Mutations in an antibody Fv modelled against the predicted RNA binding protein YcfA

The target, bacterial YcfA of the HicA-like mRNA interferase family, has the sequence: MPKLPVVSGAEVVRALERLGFVIVRQRGSHLVMRRGSAGCVVPNHRELKVGTLVGVLKQAGVSIEAFLEALHA

The starting Fv, with heavy and light chains each numbered sequentially, is: VH: EVQLVESGGGLVQPGGSLRLSCEASEITISKYEMNWVRQAPGKGLEWVSIIFPSGSIYYADSVKGRFTISRDNSKNTMYLQMNSLRAEDTAVYYCAREGYNYGLDFWGQGTLVTVSS VL: QSVLTQPPSVSAAPGQKVTISCSGSSSNFGFYGVSWYQQLPGTAPKLLIYDDNKRPSGIPDRFSGSKSGTSATLGITGLQTGDEADYYCGTKELFSAELVFGGGTKLTVL

In silico complex, binder last:
């Protein structure tokens, strides 16, 4: 399992947008994203805890490898 | 070195059409958000359109329905088809890569579009 | 008219420091980070600052950025005559994917 980086909510949103997700609404400090039937909620924090990042990726159905590729493209 | 080279600008009458090209080298454009930004003579920068790696496309309201962005990955080239051109579309058109955190880190040299009767 | 507000011009002598402001009005101002661009006469814009305060490779540390509330600031120290240019701030809108630029600030080095 590759080491997960320290990322902000905005960086997670950017990576997911590269993978075809779109922001559909904002709930307070959280952004709701969708790609067809897949979706997730991304907290708008300057630094996401690793567990939060893993949870977002699981919700989105996005592998860690796909996320890292999109993040660092 | 990364290069973006625009072409296809020129003089056209109102209501006319042009197709701009942006050919990239040293990067694969399908991996990045690619943008068109224009600058009317003596004026500031105005965003025109974006294409995402996913193929999602967005336009400025001022060009919706008239301009079409597209990408040919086999040629590593982005295009802007401009139809129903108006005098206010007169500008230098830049293509630009969106790199780190929505910054446009590479720009082409620009191509001039003049819409005049 | 620009959504982001910048002063139309600033000036300072060589060796001095100048700041250029960029004001937004949205509570989501700069969600994706504020960027700054330098445009030398007759050239394409060049990225100076991204993500509020980060410099791309090759940009000297005399260029700096900051953001607070609905305002962002570009700082330039040790001014050189070669810094005479137009400077633009930019940010992405949250829902439209629209990239918005300020109206630009002309820096004159006297």
């Amino acid at each position: 399992m590759p080491k997960l980086p320290v990322v902000s909510g905005a960086e997670v949103v950017r990576a997911l947008e590269r993978l075809g997700f779109v922001i559909v609404r904002q709930r307070g400090s959280h952004l709701v994203m969708r790609r067809g039937s897949a979706g997730c909620v991304v907290p708008n924090h300057r630094e996401l805890k690793v567990g939060t990042l893993v949870g977002v990726l699981k919700q989105a159905g996005v592998s860690i490898e796909a996320f890292l590729e999109a993040l660092h493209a | 070195e990364v290069q973006l080279v625009e072409s296809g600008g020129g003089l056209v009458q109102p209501g006319g059409s042009l197709r701009l090209s942006c050919e990239a080298s040293e990067i694969t454009i399908s991996k990045y958000e690619m943008n068109w930004v224009r600058q009317a003579p003596g004026k500031g920068l105005e965003w025109v359109s974006i294409i995402f790696p996913s193929g999602s496309i967005y336009y400025a309201d001022s060009v919706k329905g008239r301009f079409t962005i597209s990408r040919d990955n086999s040629k590593n080239t982005m295009y802007l088809q401009m139809n129903s051109l108006r005098a206010e579309d007169t500008a230098v058109y830049y293509c630009a890569r969106e790199g780190y955190n929505y910054g446009l880190d590479f720009w082409g040299q620009g191509t001039l579009v003049t819409v005049s009767s | 008219q620009s959504v982001l507000t910048q002063p139309p011009s600033v000036s300072a002598a060589p060796g001095q420091k100048v700041t250029i402001s960029c004001s937004g009005s949205s509570s989501n101002f700069g969600f994706y980070g504020v960027s700054w661009y330098q445009q030398l006469p007759g050239t394409a814009p060049k990225l100076l600052i991204y993500d509020d305060n980060k410099r791309p490779s090759g940009i000297p540390d005399r260029f700096s950025g900051s953001k607070s509330g609905t305002s962002a600031t570009l700082g330039i120290t040790g001014l050189q005559t070669g810094d005479e240019a137009d400077y633009y701030c930019g940010t992405k809108e949250l829902f439209s994917a629209e990239l918005v630029f300020g109206g630009g600030t002309k820096l004159t080095v006297l």

All structures and binding outcomes described here come from computational prediction, not from measurement.

The predicted grip of the heavy Phe52His + Ser56Ile variant on the target tightens relative to the starting design. In CDR-H2, Phe52 rests against target Glu17, which His52 only grazes, while Ile56 reaches target Gly20 where serine made no lasting contact. Light Phe95 also gains target Val24, although heavy Glu98 loses a backbone hydrogen bond to target Arg14 and light Lys92 comes near that like-charged residue. The added nonpolar contact may outweigh these costs. Both mutations are kept, and this variant becomes the reference.

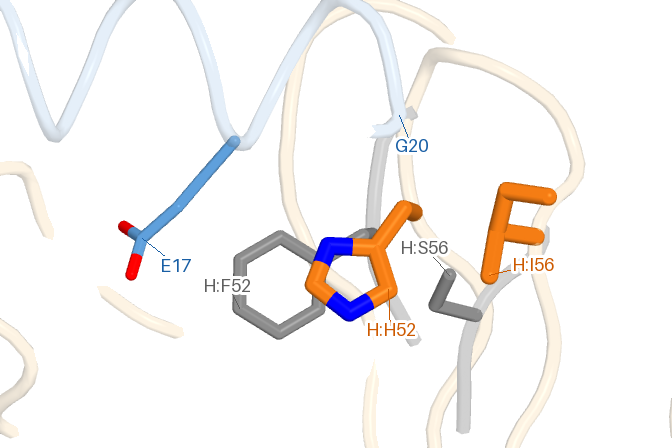
Heavy Phe52His + Ser56Ile beside target Glu17 and Gly20, with old side chains in gray, new ones in orange and target residues in blue. In every panel, a dashed line is a polar contact in that particular model; a bond that most other predictions lack is treated as absent in the text.

It seems from the model that the heavy Ser54Ala variant binds about as strongly as the reference. Either residue at this CDR-H2 position forms a backbone-to-backbone hydrogen bond with target Arg18, so the serine hydroxyl appears dispensable. Alanine adds a contact with target Leu19 without evident benefit, and the reference is unchanged.

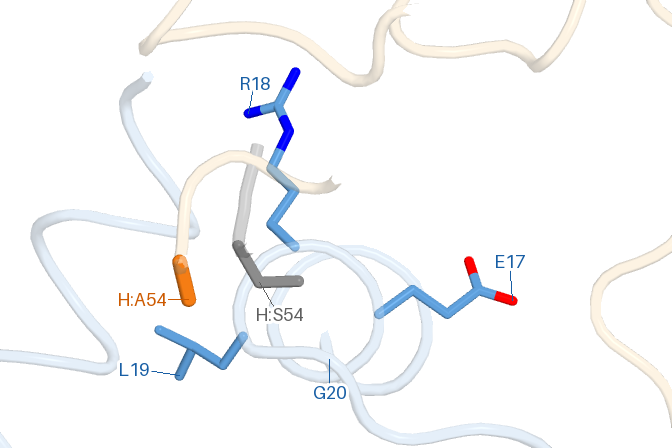
Heavy Ser54Ala with target Glu17, Arg18, Leu19 and Gly20.

Flag on heavy His52Val + Ser54Ala + Asn101Asp + light Ala97Pro: possible large gain in predicted affinity. Val52 trades a glancing contact with target Glu17 for packing against Arg18, Ala54 again meets Leu19, and light Pro97 in CDR-L3 newly reaches target Val22. Heavy position 101 makes no lasting contact before or after. Heavy Tyr58 gains a hydrogen bond to the target Gly20 backbone, and light Lys92 no longer lies close to target Arg14. Compact nonpolar side chains may fit this surface better, but no single mutation can be credited. All four enter the reference.

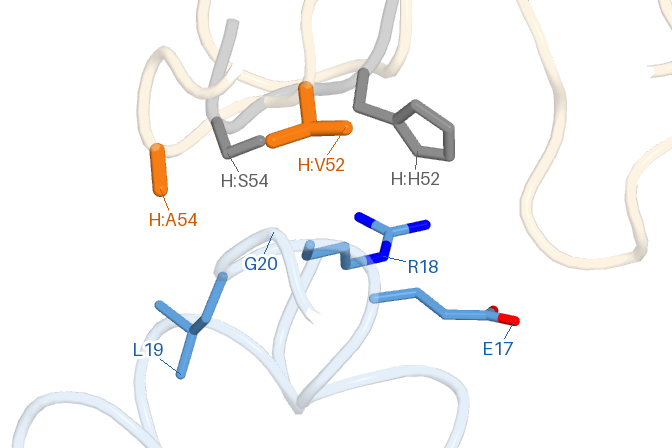
Heavy Ser54Ala and His52Val with target Glu17, Arg18, Leu19 and Gly20.

The computed grip of the heavy Tyr58Met + Gly99Ala + Tyr100Phe + light Tyr32Gln variant loosens greatly, and the model cannot place it reliably. In the reference, heavy Tyr58 bonds to the target Gly20 backbone and covers Val22, heavy Gly99 and Tyr100 make backbone hydrogen bonds to target Arg14, and light Tyr32 bonds to target Glu17 while touching Ile23. With so much altered, the cause is unresolved. The reference stands.

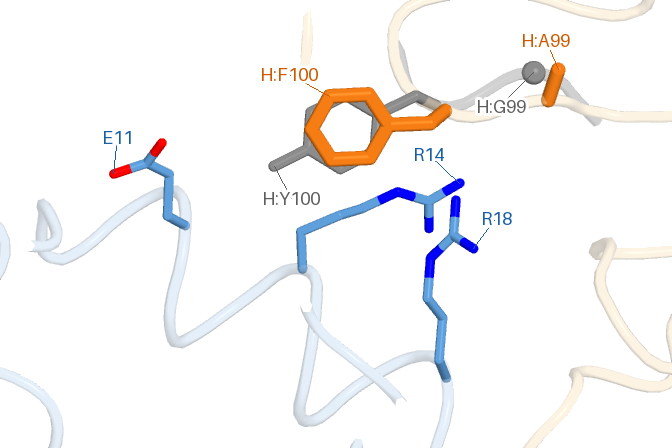
Heavy Tyr100Phe and Gly99Ala, overlaid on the reference pose, with target Glu11, Arg14 and Arg18.

The heavy Tyr102Asp variant seems, in prediction, to bind far less strongly than the reference. Tyr102 in CDR-H3 lies against Arg14 and Glu17 on the target helix and hydrogen bonds to the latter. No dependable arrangement emerges with aspartate, which probably suffers from losing the ring and bringing negative charge near Glu17. It is not retained.

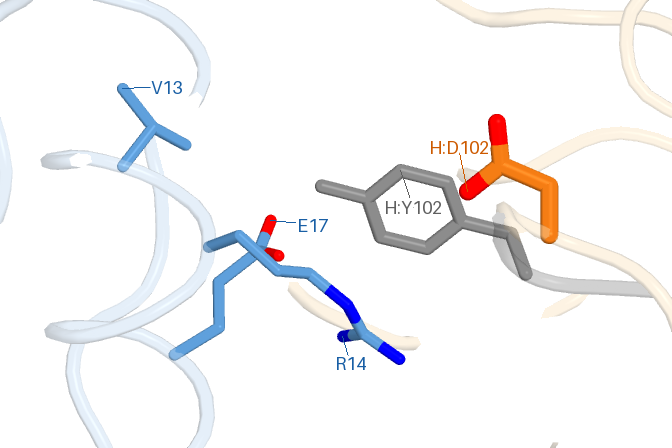
Heavy Tyr102Asp, overlaid on the reference pose, with target Val13, Arg14 and Glu17.

Flag on heavy Val52Gln + Ile56Tyr + Tyr102Glu + light Phe31Asn: possible large loss of predicted affinity. The variant has no well-defined position on the target. Position 102 again turns acidic, and polar asparagine replaces a CDR-L1 ring that spans target Ala10, Val13, Ile23, Leu31 and Asn44. The heavy residues touching target Arg18, Gly20 and Arg35 change too. Any of these could be responsible, and none is kept.

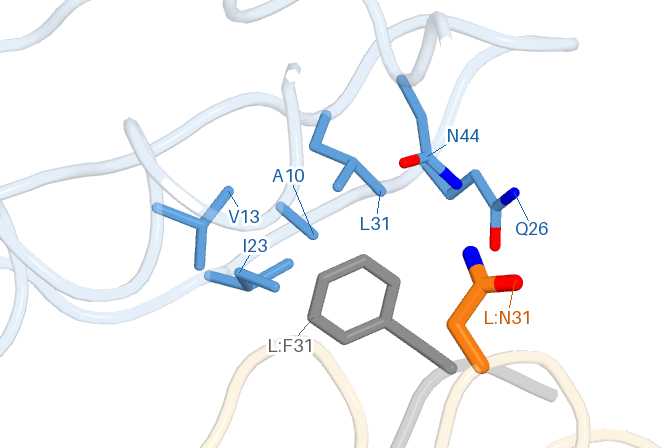
Light Phe31Asn, overlaid on the reference pose, with target Ala10, Val13, Ile23, Gln26, Leu31 and Asn44.

The modelled grip of the heavy Tyr102His variant tightens. Histidine preserves the packing against target Arg14 and the hydrogen bond to Glu17, but no longer lies against Glu17. Light Tyr32 takes up that contact, and heavy Tyr100 gains target Arg18. Heavy Glu98 loses a salt bridge with target Arg14, and light Phe31 leaves target Asn44. A smaller ring that still donates a hydrogen bond may let its neighbours settle closer. His102 joins the reference.

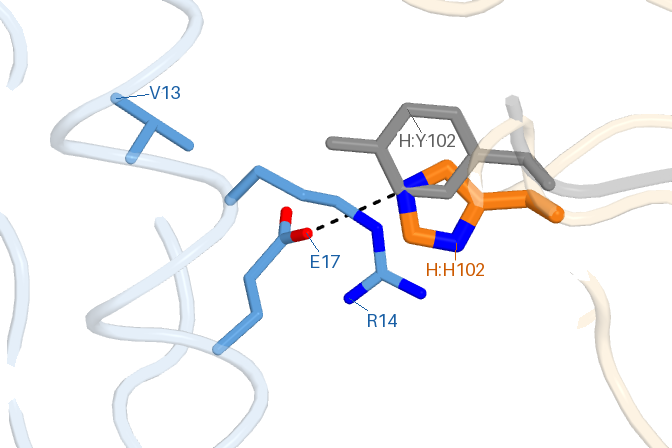
Heavy Tyr102His with target Val13, Arg14 and Glu17.

It appears from the prediction that the heavy Glu33Asp variant binds far less strongly than the reference. Glu33 in CDR-H1 forms a salt bridge with target Arg14, whereas the aspartate variant cannot be positioned with confidence. The charge is the same but the side chain is one methylene shorter, which suggests that reach matters. Glutamate stays.

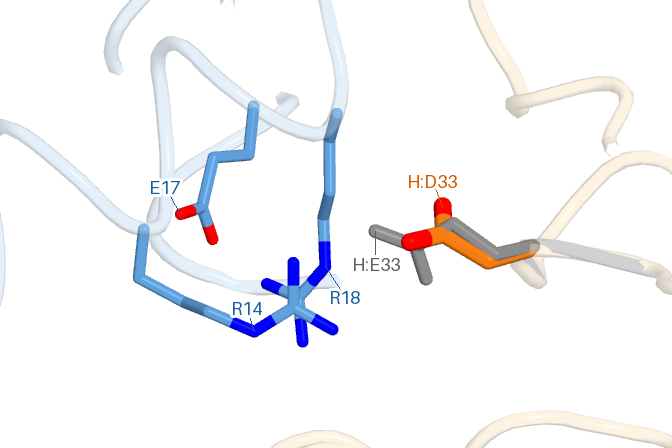
Heavy Glu33Asp, overlaid on the reference pose, with target Arg14, Glu17 and Arg18.

Flag on heavy Val52Ile + Ile56Val: possible large drop in computed affinity. Ile52 contacts target Gly20 instead of Arg18, and the shorter Val56 keeps Gly20 but loses Arg35. Light Phe31 regains target Asn44. Both positions remain branched and nonpolar, so CDR-H2 seems sensitive to exactly where the bulk sits, though the two effects cannot be separated. The reference is unchanged.

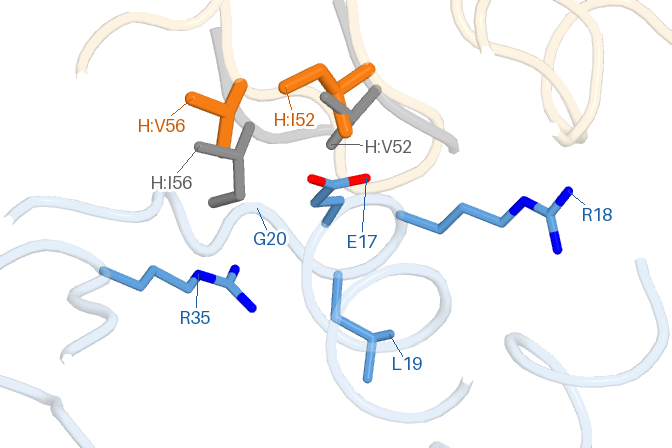
Heavy Val52Ile + Ile56Val with target Glu17, Arg18, Leu19, Gly20 and Arg35.

The predicted grip of the heavy Gly99Trp variant loosens sharply, leaving no trustworthy model of the complex. Gly99 binds target Arg14 through its backbone. A bulky indole may crowd this part of CDR-H3 or disfavor a loop shape that glycine allows. Glycine is retained.

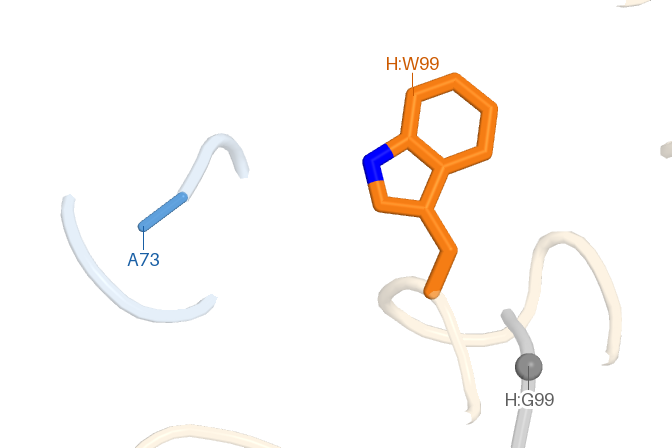
Heavy Gly99Trp with target Ala73.

It seems that the heavy Glu33Ile + Tyr100Ala + light Phe31Tyr + Tyr32Arg variant, as modelled, binds far less strongly than the reference. Heavy Ile33 touches target Arg18 but cannot form the Arg14 salt bridge, and Ala100 keeps its backbone bond while losing the ring's contacts with both arginines. Light Tyr31 leaves the nonpolar patch for target Gln26 and Asn44, hydrogen bonding to Gln26. Light Arg32 forms a salt bridge with target Glu17 but gives up Ile23. Heavy Gly99 and Ile56 also lose their links to target Arg14 and Arg35, respectively. The new polar contacts apparently fail to compensate, and the variant is set aside.

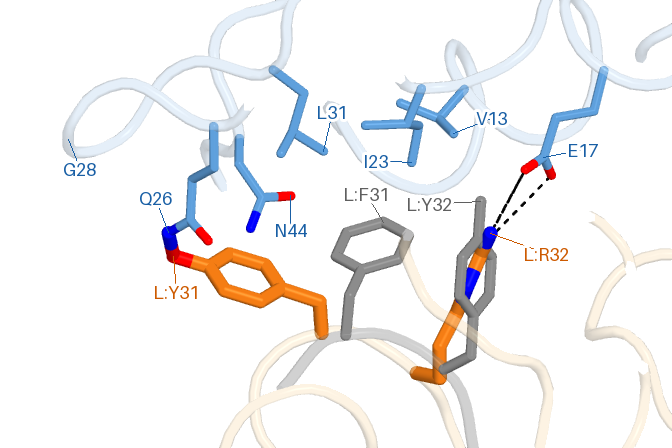
Light Phe31Tyr and Tyr32Arg with target Val13, Glu17, Ile23, Gln26, Leu31 and Asn44.

Flag on heavy His102Glu + light Phe95Gln: possible steep fall in predicted affinity. The binding arrangement becomes uncertain. Glutamate could repel target Glu17, to which His102 hydrogen bonds. Light Phe95 in CDR-L3 lies along the target strand from Ile23 to Gln26 and pairs its backbone with Ile23; glutamine could keep that bond but lacks the flat aromatic surface. Neither mutation is adopted.

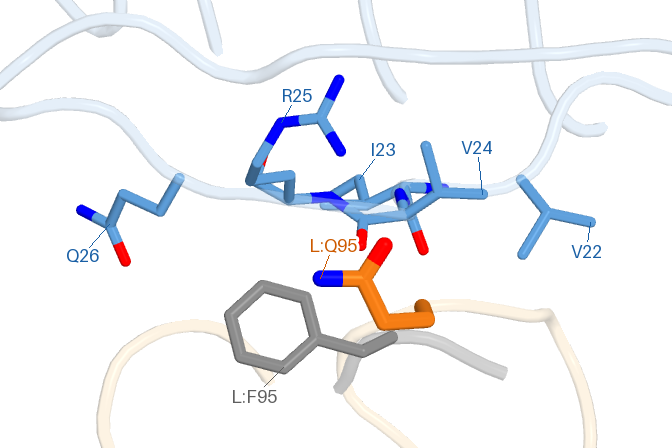
Light Phe95Gln, overlaid on the reference pose, with target Val22 through Gln26.

The computed grip of the heavy Val52Phe + Ala54Glu + His102Tyr + Gly103Ala variant loosens greatly, with no reliable placement on the target. Positions 52 and 102 revert to their larger starting rings, glutamate replaces the alanine beside target Arg18 and Leu19, and Gly103, which has no lasting target contact, gains a methyl group. Crowding is plausible but cannot be assigned to one site. The reference holds.

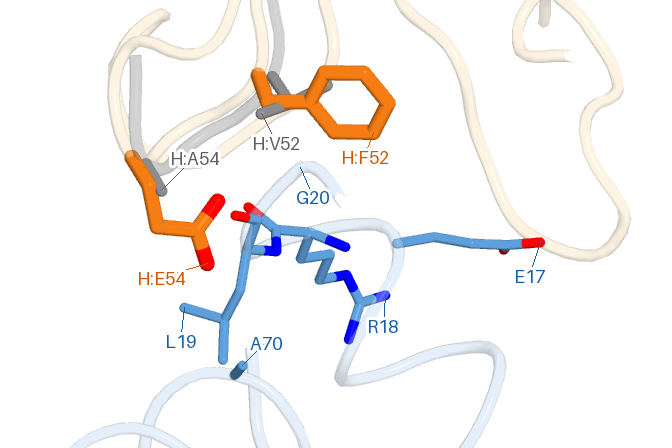
Heavy Val52Phe and Ala54Glu, overlaid on the reference pose, with target Glu17, Arg18, Leu19 and Gly20.

The light Ser96Met variant seems to bind less strongly than the reference in the model. Serine and methionine at this CDR-L3 position both merely brush target Val22 and Ile23, so the contacts do not explain the decline. Serine stays.

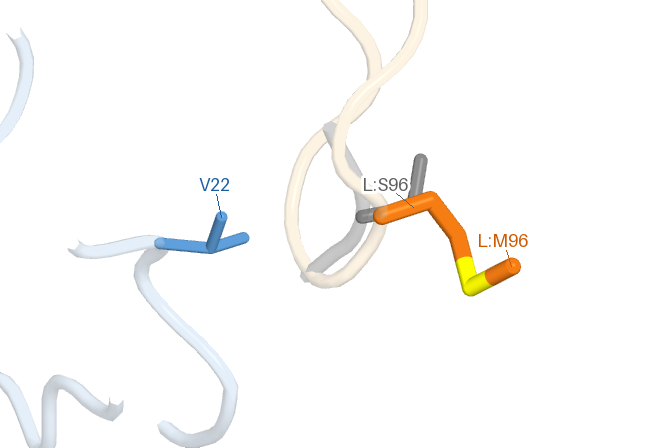
Light Ser96Met with target Val22.

Flag on heavy Gly99Asn + His102Tyr: possible large loss of modelled affinity. Asn99 keeps the backbone bond to target Arg14, and Tyr102 recovers its earlier contacts. However, heavy Tyr100 stops packing against target Arg14, heavy Ile56 loses Arg35 and light Tyr32 loses Ile23. The loss exceeds the earlier gain from histidine, hinting that Asn99 contributes, though it is not tested alone. Neither is carried forward.

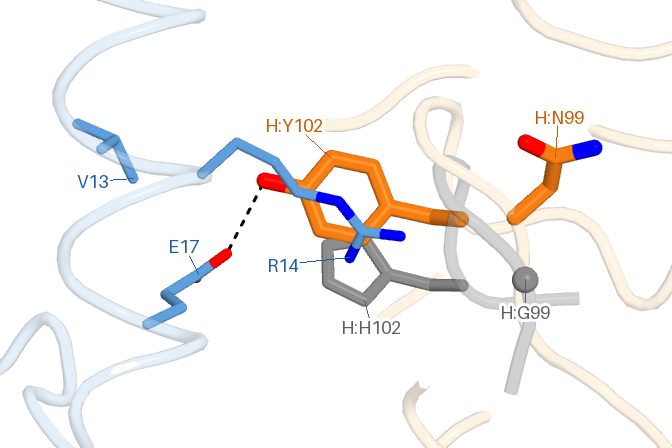
Heavy His102Tyr and Gly99Asn with target Val13, Arg14 and Glu17.

The expected grip of the heavy Pro53Gly + light Phe95Tyr variant loosens greatly, and its position on the target is unresolved. Glycine removes the proline ring that meets target Arg18 and may make CDR-H2 more flexible, while tyrosine adds a hydroxyl to the ring lying along the target strand. Either could be costly, and the reference remains.

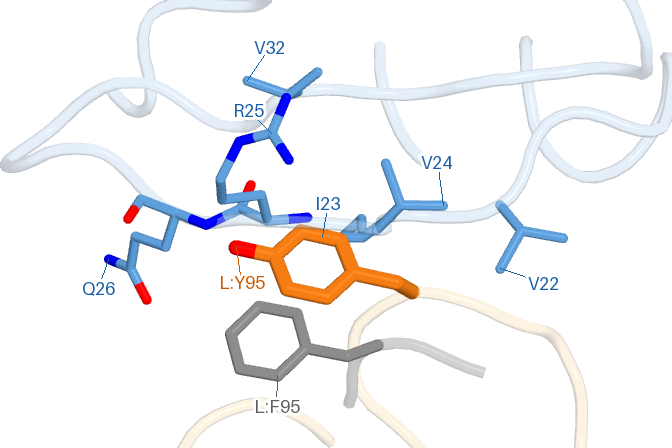
Light Phe95Tyr, overlaid on the reference pose, with target Val22 through Gln26 and Val32.

It seems from the computation that the light Tyr32Phe variant binds far less strongly than the reference, and no convincing complex results. Tyr32 in CDR-L1 rests against target Glu17 and Ile23 and hydrogen bonds to Glu17. Only the hydroxyl is removed, which points to that bond as important. Tyrosine is kept.

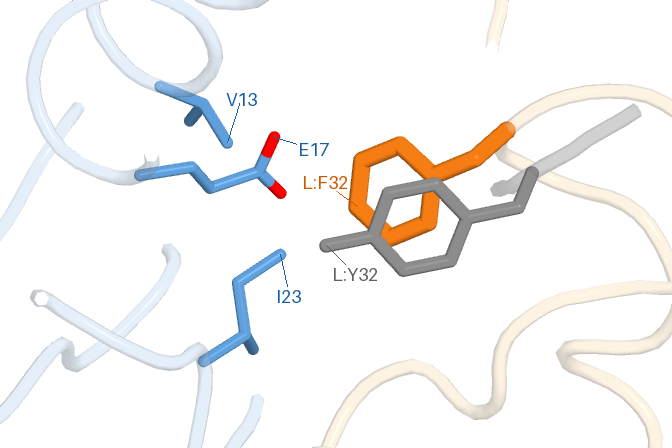
Light Tyr32Phe, overlaid on the reference pose, with target Val13, Glu17 and Ile23.

Flag on heavy Glu33Met + light Tyr32Phe: possible large reduction in predicted affinity. Here light Phe32 is placed against target Val13, Glu17 and Ile23, without the hydrogen bond. Heavy Met33 touches target Arg18 and forfeits the Arg14 salt bridge. Heavy Gly99 and His102 also lose hold of target Arg14, and light Phe31 leaves Val13. Nonpolar contact appears a poor substitute for these polar links, and the reference stands.

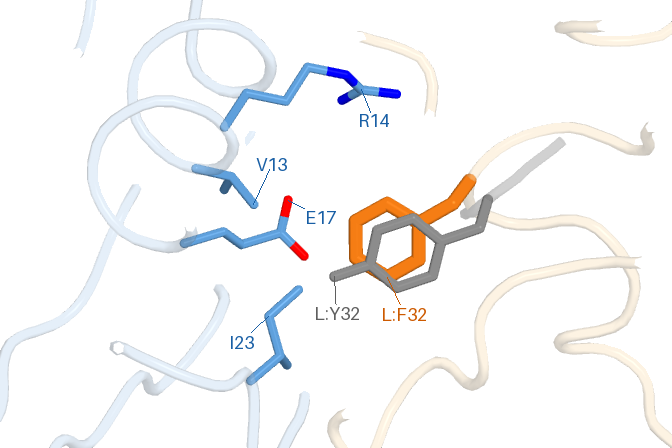
Light Tyr32Phe with target Val13, Arg14, Glu17 and Ile23.

The best design overall carries heavy Phe52Val + Ser54Ala + Ser56Ile + Asn101Asp + Tyr102His + light Ala97Pro. It is predicted to bind far more strongly than the start, with a confidently modelled interface, and its sequence is: VH: EVQLVESGGGLVQPGGSLRLSCEASEITISKYEMNWVRQAPGKGLEWVSIIVPAGIIYYADSVKGRFTISRDNSKNTMYLQMNSLRAEDTAVYYCAREGYDHGLDFWGQGTLVTVSS VL: QSVLTQPPSVSAAPGQKVTISCSGSSSNFGFYGVSWYQQLPGTAPKLLIYDDNKRPSGIPDRFSGSKSGTSATLGITGLQTGDEADYYCGTKELFSPELVFGGGTKLTVL

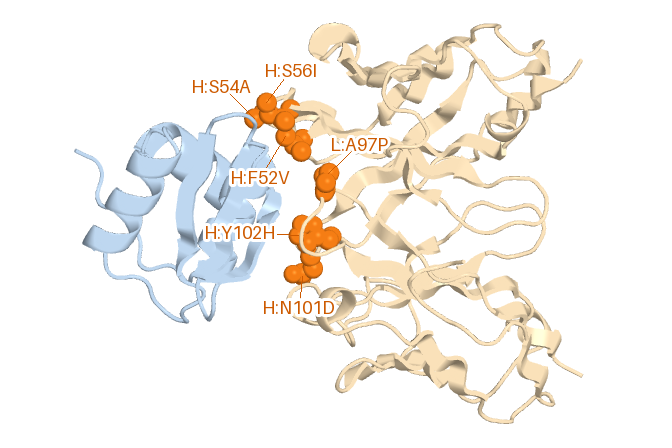
The final complex, with the target in pale blue, the binder in pale orange and side chains that differ from the start as orange spheres.

The predictions favor a binder that meets the charged target helix with precisely placed polar groups. Target Arg14 is best served by a full-length glutamate at heavy 33 and by backbone bonds from heavy Gly99 and Tyr100. Target Glu17 favors hydrogen-bond donors on rings, namely light Tyr32 and heavy His102, the latter ahead of tyrosine. These single changes give the clearest evidence: shortening heavy Glu33, removing the light Tyr32 hydroxyl, making heavy 102 an aspartate or putting tryptophan at heavy 99 each lowers predicted binding greatly.

The remaining preferences rest mostly on combined mutations. Around target Arg18 to Gly20, the predictions favor compact nonpolar residues at heavy Val52, Pro53 and Ala54, with Ile56 extending to target Arg35 and Tyr58 bonding to the Gly20 backbone. The nonpolar patch and strand around target Ile23 suit phenylalanines at light 31 and 95, supported by light Leu94 and Pro97. The models argue against making those rings more polar, redistributing bulk in CDR-H2 or placing methionine at light 96.